# Shaping a nanobody against an Enterococcus PRD domain protein

A histidine on a helix, surrounded by methionines, offers a binder both a ring to lean against and a hydrogen-bonding partner. It belongs to our target, a PRD domain-containing protein from Enterococcus.

Target sequence: MIEKKLDILKESNVITEETKQFVLSVSKYLMEKQVIDSEEHLDMFLTHLAMADARQKKNEPVAGMDEMILSQIQNDEKLDQSKELWKELSQYSSTEFSADERWFVYMHIINILNKEN

Starting nanobody: EVQLLESGGGEVQPGGSLRLSCAASGFTLSSYAMSWYRQAPGKQREWVSVITENGFIDYAESVKGRFTISRDNAKNTLYLQMSSLRAEDTAVYYCAKDPTKSSPWWGLFPDYWGQGTLVTVKP

Structure prediction before any mutation:
Amino acid sequence: MIEKKLDILKESNVITEETKQFVLSVSKYLMEKQVIDSEEHLDMFLTHLAMADARQKKNEPVAGMDEMILSQIQNDEKLDQSKELWKELSQYSSTEFSADERWFVYMHIINILNKEN
Amino acid sequence: EVQLLESGGGEVQPGGSLRLSCAASGFTLSSYAMSWYRQAPGKQREWVSVITENGFIDYAESVKGRFTISRDNAKNTLYLQMSSLRAEDTAVYYCAKDPTKSSPWWGLFPDYWGQGTLVTVKP
């Protein structure tokens, strides 16, 4: 499922093979650790992650998250858990995500963790 | 004032088709990522499709090949053409707007939702 989408993105030159392998490793990690049971929630996250990794490789910055939304995330009780999960996942990437990208990653992980109740 | 108004829902037999509309006011629809979501009775709201300001389109796997998202910029309206409908497509369908222009993390935190339109696919 996700691999077919990643192949299309790679053949369209949107992502590299390296990015595809990063995202597949993240998918495998999340499924094996039973962090996420829903492929639907995982598919959106993995798609965004592939696009974000490609932006790092192309030096294409994103605008920072809106201050009001950022303030809500900074008060979320699952923020520390999301940062710890990202620490594990990011070791599969050869790039360092910008701070602006990481806040979107944290928010997405928080949303995933909230839906797993 | 930002408003989203869905219409076009109704009852349809399996294999049938419907076209949903989402009329937007208070903002320029084509400047934002716009999504369709649905919520079946007793289930969590789930993402269905997106069209971004720069024309990227994506679908949930469960509807790919059967549903088509589009927009009409002159009418400031978002559409969802549904075909080959199945009983599991029965839900209230919502359109949703992203909070910022040119958001590469679309769908993460929609800031406005319509009130929804009911689609019922009869057994």
């Amino acid at each position: 499922m996700i691999e077919k989408k990643l192949d299309i993105l790679k053949e369209s030159n949107v992502i590299t093979e390296e990015t595809k392998q990063f995202v597949l490793s993240v998918s495998k990690y999340l499924m094996e650790k039973q962090v996420i049971d829903s492929e639907e929630h995982l598919d959106m996250f993995l798609t965004h992650l592939a696009m974000a990794d490609a932006r790092q490789k192309k030096n294409e910055p994103v605008a920072g998250m809106d201050e009001m939304i950022l303030s809500q995330i900074q008060n979320d009780e699952k923020l520390d858990q999301s940062k710890e999960l990202w620490k594990e996942l990011s070791q599969y990437s050869s790039t360092e995500f910008s701070a602006d990208e990481r806040w979107f990653v944290y928010m997405h992980i928080i949303n995933i963790l909230n839906k797993e109740n | 004032e930002v408003q989203l108004l869905e219409s076009g829902g109704g009852e349809v037999q399996p294999g049938g088709s419907l076209r949903l509309s989402c009329a937007a006011s208070g903002f320029t629809l084509s400047s934002y990522a716009m999504s369709w979501y649905r919520q079946a009775p007793g289930k969590q709201r789930e993402w269905v499709s997106v069209i971004t300001e720069n024309g990227f389109i994506d679908y949930a796997e469960s509807v790919k090949g059967r549903f088509t998202i589009s927009r009409d910029n002159a009418k400031n309206t978002l559409y969802l053409q549904m075909s080959s409908l199945r009983a599991e497509d029965t839900a209230v369908y919502y359109c949703a707007k992203d909070p910022t222009k040119s958001s590469p993390w679309w769908g993460l935190f929609p800031d406005y939702w319509g009130q929804g339109t009911l689609v019922t696919v009869k057994p």

All structures and outcomes here are computed predictions, unconfirmed by experiment. Numbering runs sequentially along each chain, without an antibody scheme.

That histidine is target His48, and the nanobody meets it with Trp105 and Trp106 of its CDR3 loop. In CDR2, Phe56 rests against target Met51 and Asp58 pairs with target Lys5. Every mutation is in the nanobody, and each design is compared with its parent, the best design so far.

## 1. Leu108 to Asn

What happens when this CDR3 leucine becomes a polar residue of similar size?

Result: Binding is predicted to weaken sharply. Leu108 lies against target Met107 and His108, whereas the mutant cannot be placed reliably. An amide probably suits that largely nonpolar patch poorly.

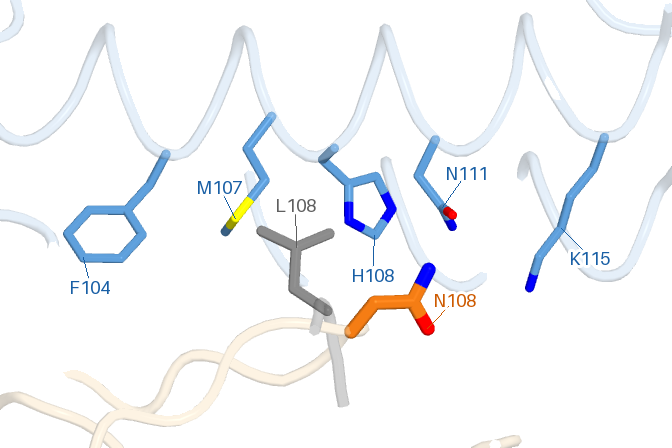
Leu108 to Asn, with the old side chain gray, the new one orange and target residues, including Met107 and His108, blue. In every panel, a dashed line is a polar contact in that particular model; a bond that most other predictions lack is treated as absent in the text.

## 2. Trp105 to Glu

Can an acid replace this CDR3 tryptophan?

Result: The modelled interface deteriorates severely, leaving no dependable pose. Trp105 contacts target His48, Ala52, Phe104 and Val105 and hydrogen bonds to target Glu101. Glutamate lacks both ring and donor, and may repel that acid.

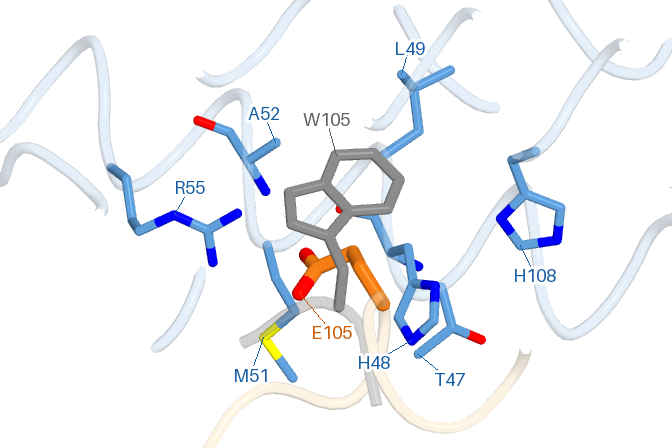
Trp105 to Glu, overlaid on the parent's pose, near target His48 and Ala52.

## 3. Pro104 to Glu

How does glutamate fare one position earlier?

Result: It is predicted to weaken binding. Pro104 nestles against target Arg55 and Val62. A salt bridge to the arginine seems plausible, but the mutant's placement is uncertain, perhaps because the longer side chain fits badly.

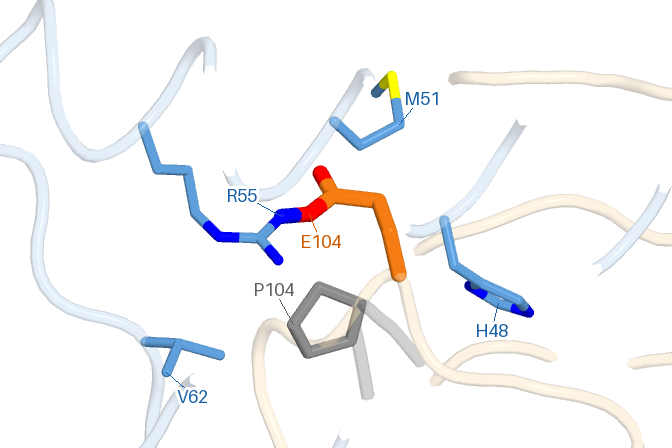
Pro104 to Glu beside target Arg55 and Val62.

## 4. Trp105 to Phe, Trp106 to Tyr, Leu108 to Met

What if aromatics stay aromatic and leucine's replacement stays hydrophobic?

Result: Predicted binding weakens greatly. The parent's residues cover target Met44, His48 and Met107, among others, while the mutant has no clear position. Shape may matter beyond chemical class, though no single mutation can be blamed.

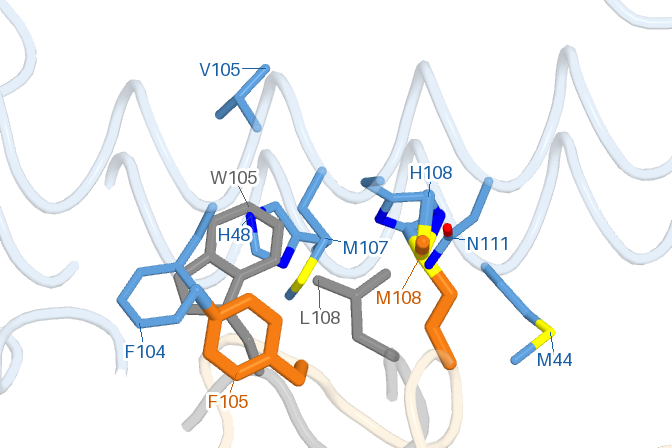
Trp105 to Phe and Leu108 to Met near target His48 and Met107.

## 5. Gly107 to Glu

What does adding a charged side chain here in CDR3 do?

Result: The modelled interface deteriorates badly. Gly107 only grazes target Met44, yet replacing it leaves the pose unresolved. The loop may need glycine's small size or backbone freedom.

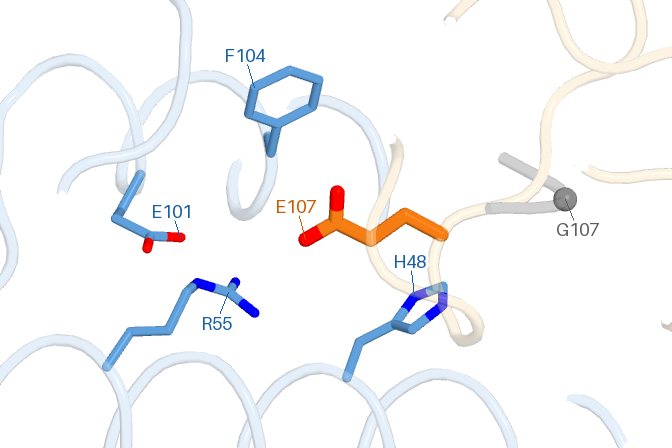
Gly107 to Glu, overlaid on the parent's pose, near target His48 and Glu101.

## 6. Phe56 to Tyr, Pro104 to Leu, Gly107 to Ala

How does modest extra bulk across CDR2 and CDR3 fare?

Result: Binding is predicted to weaken greatly. The parent's contacts with target Met51, Arg55 and Val62 give way to an uncertain arrangement. Crowding is possible, but the mutations' effects cannot be separated.

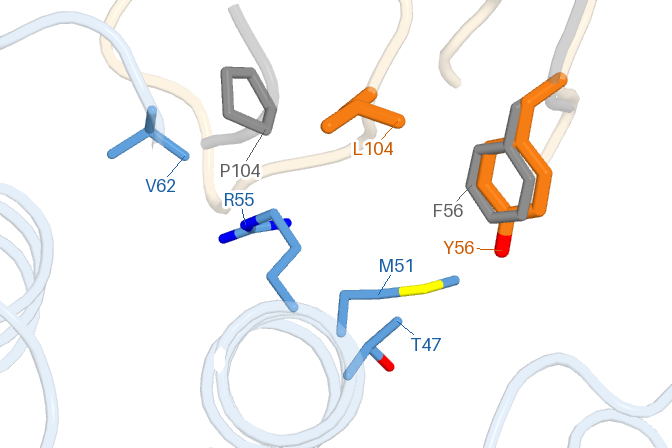
Pro104 to Leu and Phe56 to Tyr, overlaid on the parent's pose, near target Met51 and Arg55.

## 7. Phe56 to Met, Pro104 to Asp, Leu108 to His

What about a flexible chain in CDR2 and more polarity in CDR3?

Result: The modelled interface deteriorates sharply, with no trustworthy placement. The replaced residues touch target Met51, Val62 and Met107, so several nonpolar contacts may suffer together.

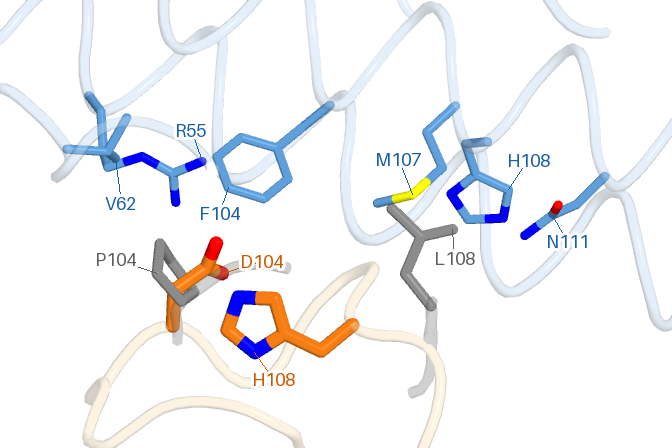
Pro104 to Asp and Leu108 to His, overlaid on the parent's pose, near target Arg55 and Met107.

## 8. Trp105 to Ser

Can a small hydrogen-bond donor serve here?

Result: Predicted binding weakens severely, and the pose is undetermined. Serine cannot span target His48 and Phe104 as tryptophan does, and is probably too short to reach target Glu101.

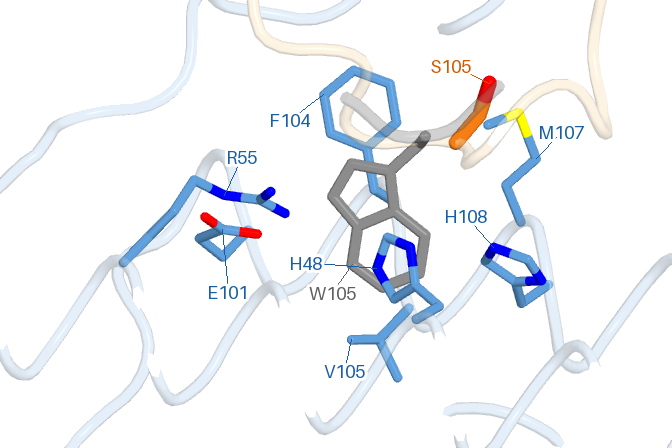
Trp105 to Ser near target His48, Glu101 and Phe104.

## 9. Phe109 to Tyr

What does a hydroxyl on this CDR3 ring change?

Result: The modelled interface improves, and this design becomes the parent. Tyr109 keeps phenylalanine's contacts with target Ile69 and Met107 and adds target Phe104. No new hydrogen bond appears, so the ring may simply sit better.

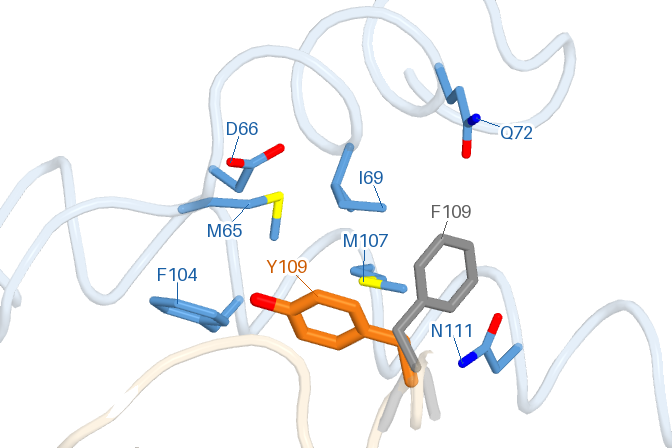
Phe109 to Tyr beside target Ile69, Phe104 and Met107.

## 10. Tyr59 to Asp, Trp105 to Asp, Trp106 to Gln

Can polar side chains stand in for these aromatics?

Result: Binding is predicted to weaken drastically, and no credible pose emerges. Tyr59 in CDR2 merely brushes target Lys5, while both tryptophans press against target His48. Losing their rings is a likely cause, though not isolated here.

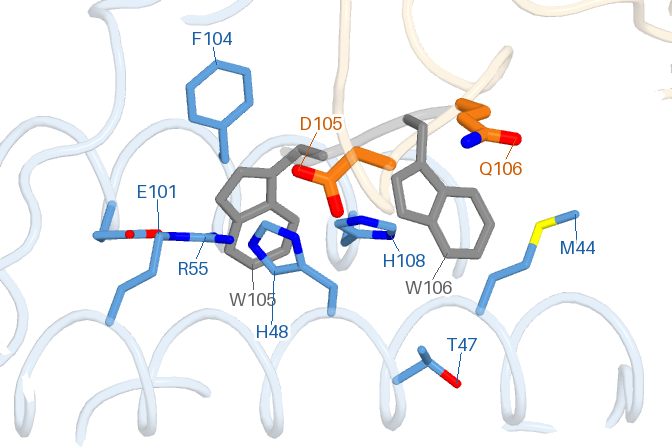
Trp105 to Asp and Trp106 to Gln near target His48 and Glu101.

## 11. Tyr109 to Trp

How does a larger ring compare?

Result: The modelled interface deteriorates, so Tyr109 stays. Tryptophan still meets target Ile69 and Met107 but loses target Phe104, suggesting that fit matters more than ring area.

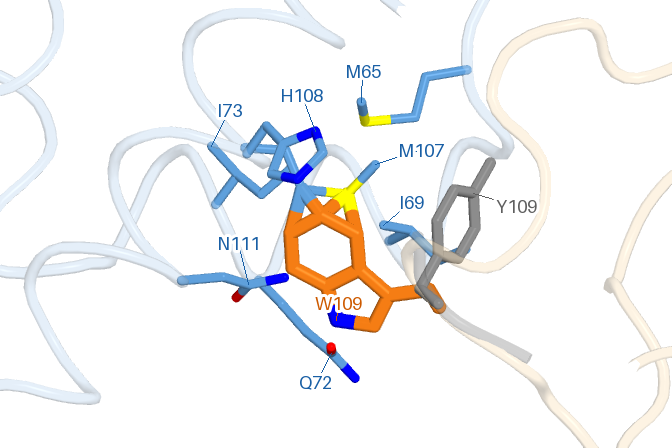
Tyr109 to Trp beside target Ile69 and Met107.

## 12. Thr52 to Ile, Pro104 to Ala, Trp105 to Tyr

What follows from a more hydrophobic CDR2 residue and two smaller CDR3 residues?

Result: The combination is predicted to strengthen binding, and all three mutations carry forward. Tyr105 retains target His48 and Phe104 and the hydrogen bond to target Glu101, giving up target Ala52 and Val105. Ala104 touches target Arg55 and Val62 more lightly than proline, and position 52 makes no lasting contact either way. Tyrosine's ring and donor may explain why it is tolerated, but the gain's source is unclear.

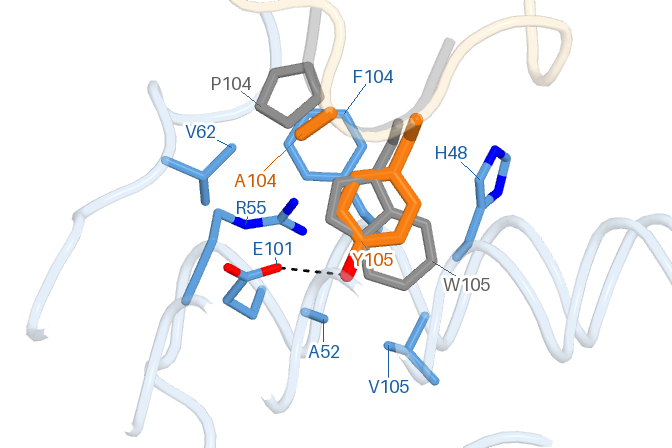
Trp105 to Tyr and Pro104 to Ala near target His48, Arg55 and Glu101.

## 13. Thr100 to Arg

Does a positive charge earlier in CDR3 matter?

Result: The modelled interface improves, and Arg100 joins the parent. Neither threonine nor arginine touches the target consistently, so contacts do not explain this.

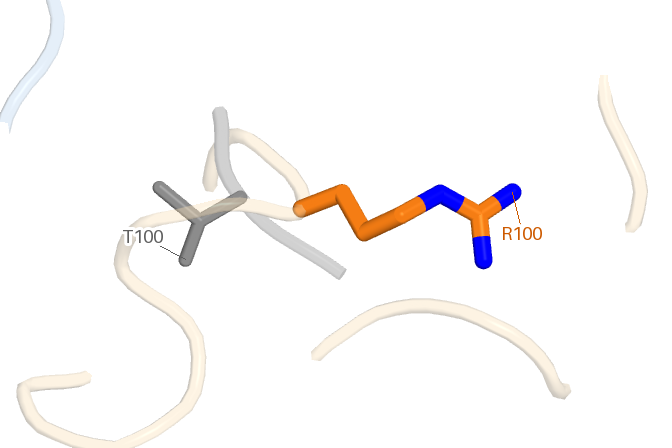
Thr100 to Arg, with no target residue near enough to draw.

## 14. Leu108 to Tyr

Can an aromatic ring take leucine's place?

Result: Predicted binding weakens steeply. Leucine's fit against target Met107 and His108 gives way to an unreliable pose. Tyrosine may be too long and rigid for this spot.

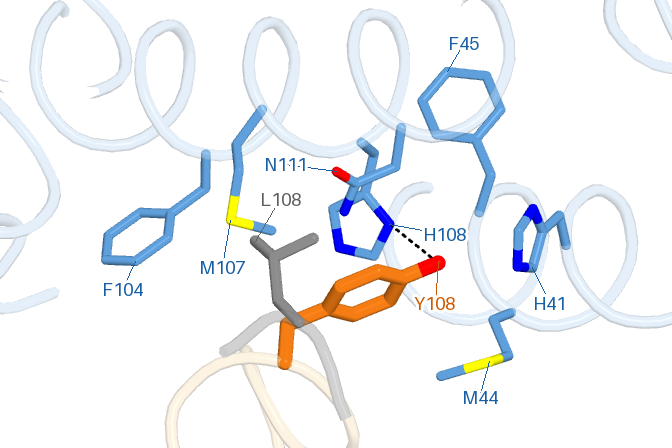
Leu108 to Tyr near target Met107 and His108.

## 15. Trp106 to Val

What does a compact hydrophobic side chain do here?

Result: The modelled interface deteriorates greatly, with no settled placement. In this parent, Trp106 covers target Thr47, His48 and Met51, and its backbone hydrogen bonds to that histidine. Valine probably cannot fill the space.

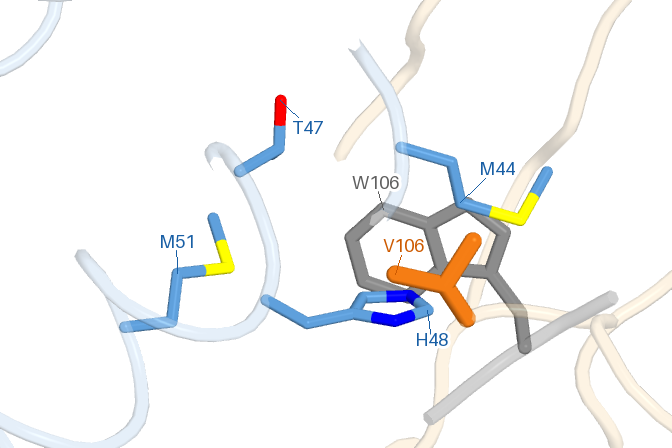
Trp106 to Val, overlaid on the parent's pose, near target Thr47, His48 and Met51.

## 16. Asn54 to His, Lys101 to Tyr, Ala104 to Gly

How do two new rings and a glycine fare?

Result: Binding is predicted to weaken greatly. Tyr101 only skims target Ala63, which lysine rests against, Gly104 loses a light touch on target Val62, and position 54 in CDR2 still lacks steady contact. New packing of binder Phe56 with target Leu9 and binder Tyr105 with target Glu101 apparently cannot compensate. A looser CDR3 may contribute.

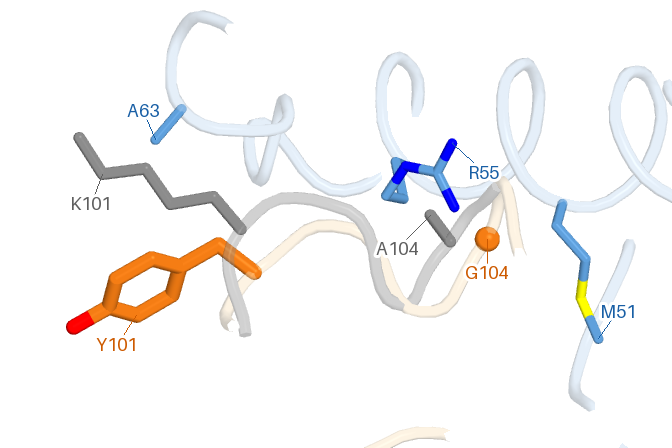
Lys101 to Tyr and Ala104 to Gly near target Arg55 and Ala63, with the parent overlaid on the new pose.

## 17. Asp58 to Tyr

What if this CDR2 acid becomes aromatic?

Result: The modelled interface deteriorates severely, and the pose becomes doubtful. Asp58 forms a salt bridge with target Lys5 while lying near target Asp43. Losing the bridge plausibly outweighs any relief from repulsion.

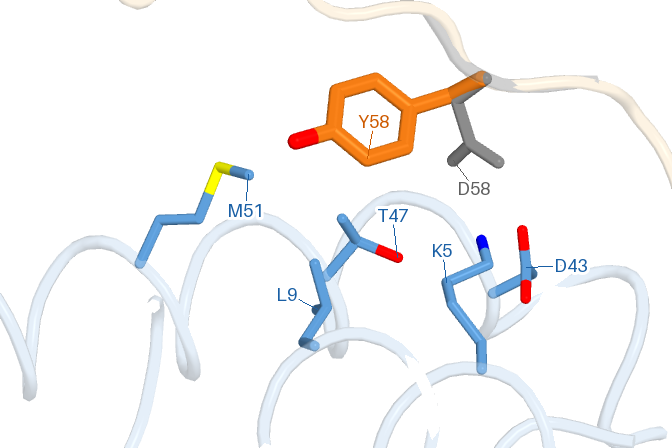
Asp58 to Tyr, overlaid on the parent's pose, near target Lys5 and Asp43.

## 18. Ala104 to Thr

How does a branched, polar side chain compare with alanine?

Result: It is predicted to weaken binding sharply. Alanine lightly touches target His48, Arg55 and Val62, while the mutant cannot be positioned with confidence. Branching near the backbone may distort the loop.

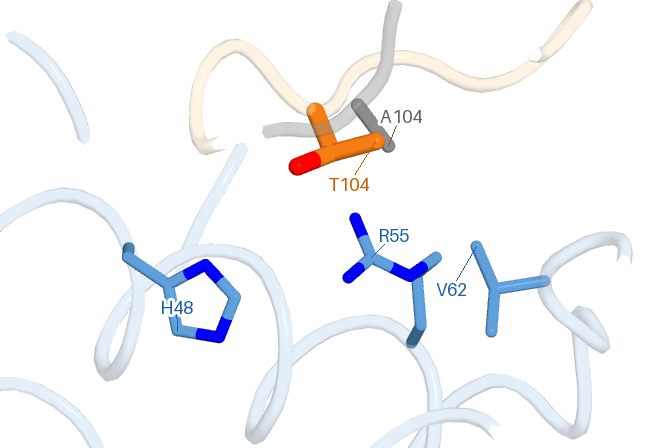
Ala104 to Thr near target His48, Arg55 and Val62.

## What this target wants

Design 13 ranks best, with a modelled interface greatly improved over the start. It carries Thr52 to Ile, Thr100 to Arg, Pro104 to Ala, Trp105 to Tyr and Phe109 to Tyr.

Final sequence: EVQLLESGGGEVQPGGSLRLSCAASGFTLSSYAMSWYRQAPGKQREWVSVIIENGFIDYAESVKGRFTISRDNAKNTLYLQMSSLRAEDTAVYYCAKDPRKSSAYWGLYPDYWGQGTLVTVKP

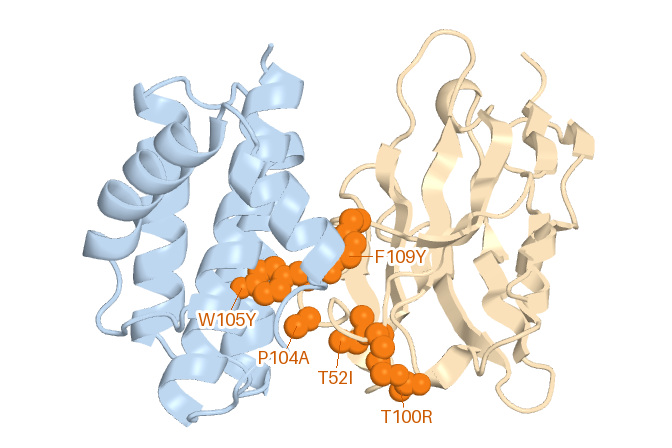
The final complex, with the target pale blue, the nanobody pale orange and side chains that differ from the start as orange spheres.

The predictions favor a CDR3 built around an aromatic hydrogen-bond donor at 105, meeting target His48 and Glu101, and tryptophan at 106, spanning target Thr47, His48 and Met51. They prefer leucine at 108 against target Met107 and His108, and tyrosine at 109 against target Ile69 and Met107. Support comes from binder Asp58 pairing with target Lys5, and from binder Trp47, Phe56 and Lys101 against target Met44, Met51 and Ala63, respectively. Binder Arg100 is favored without an evident contact.

In the nanobody, the predictions argue against removing the rings at 105 and 106, putting polar or bulky groups at 108, placing acidic or branched residues at 104, adding an acid at 107, and trading the charge at 58 for a ring.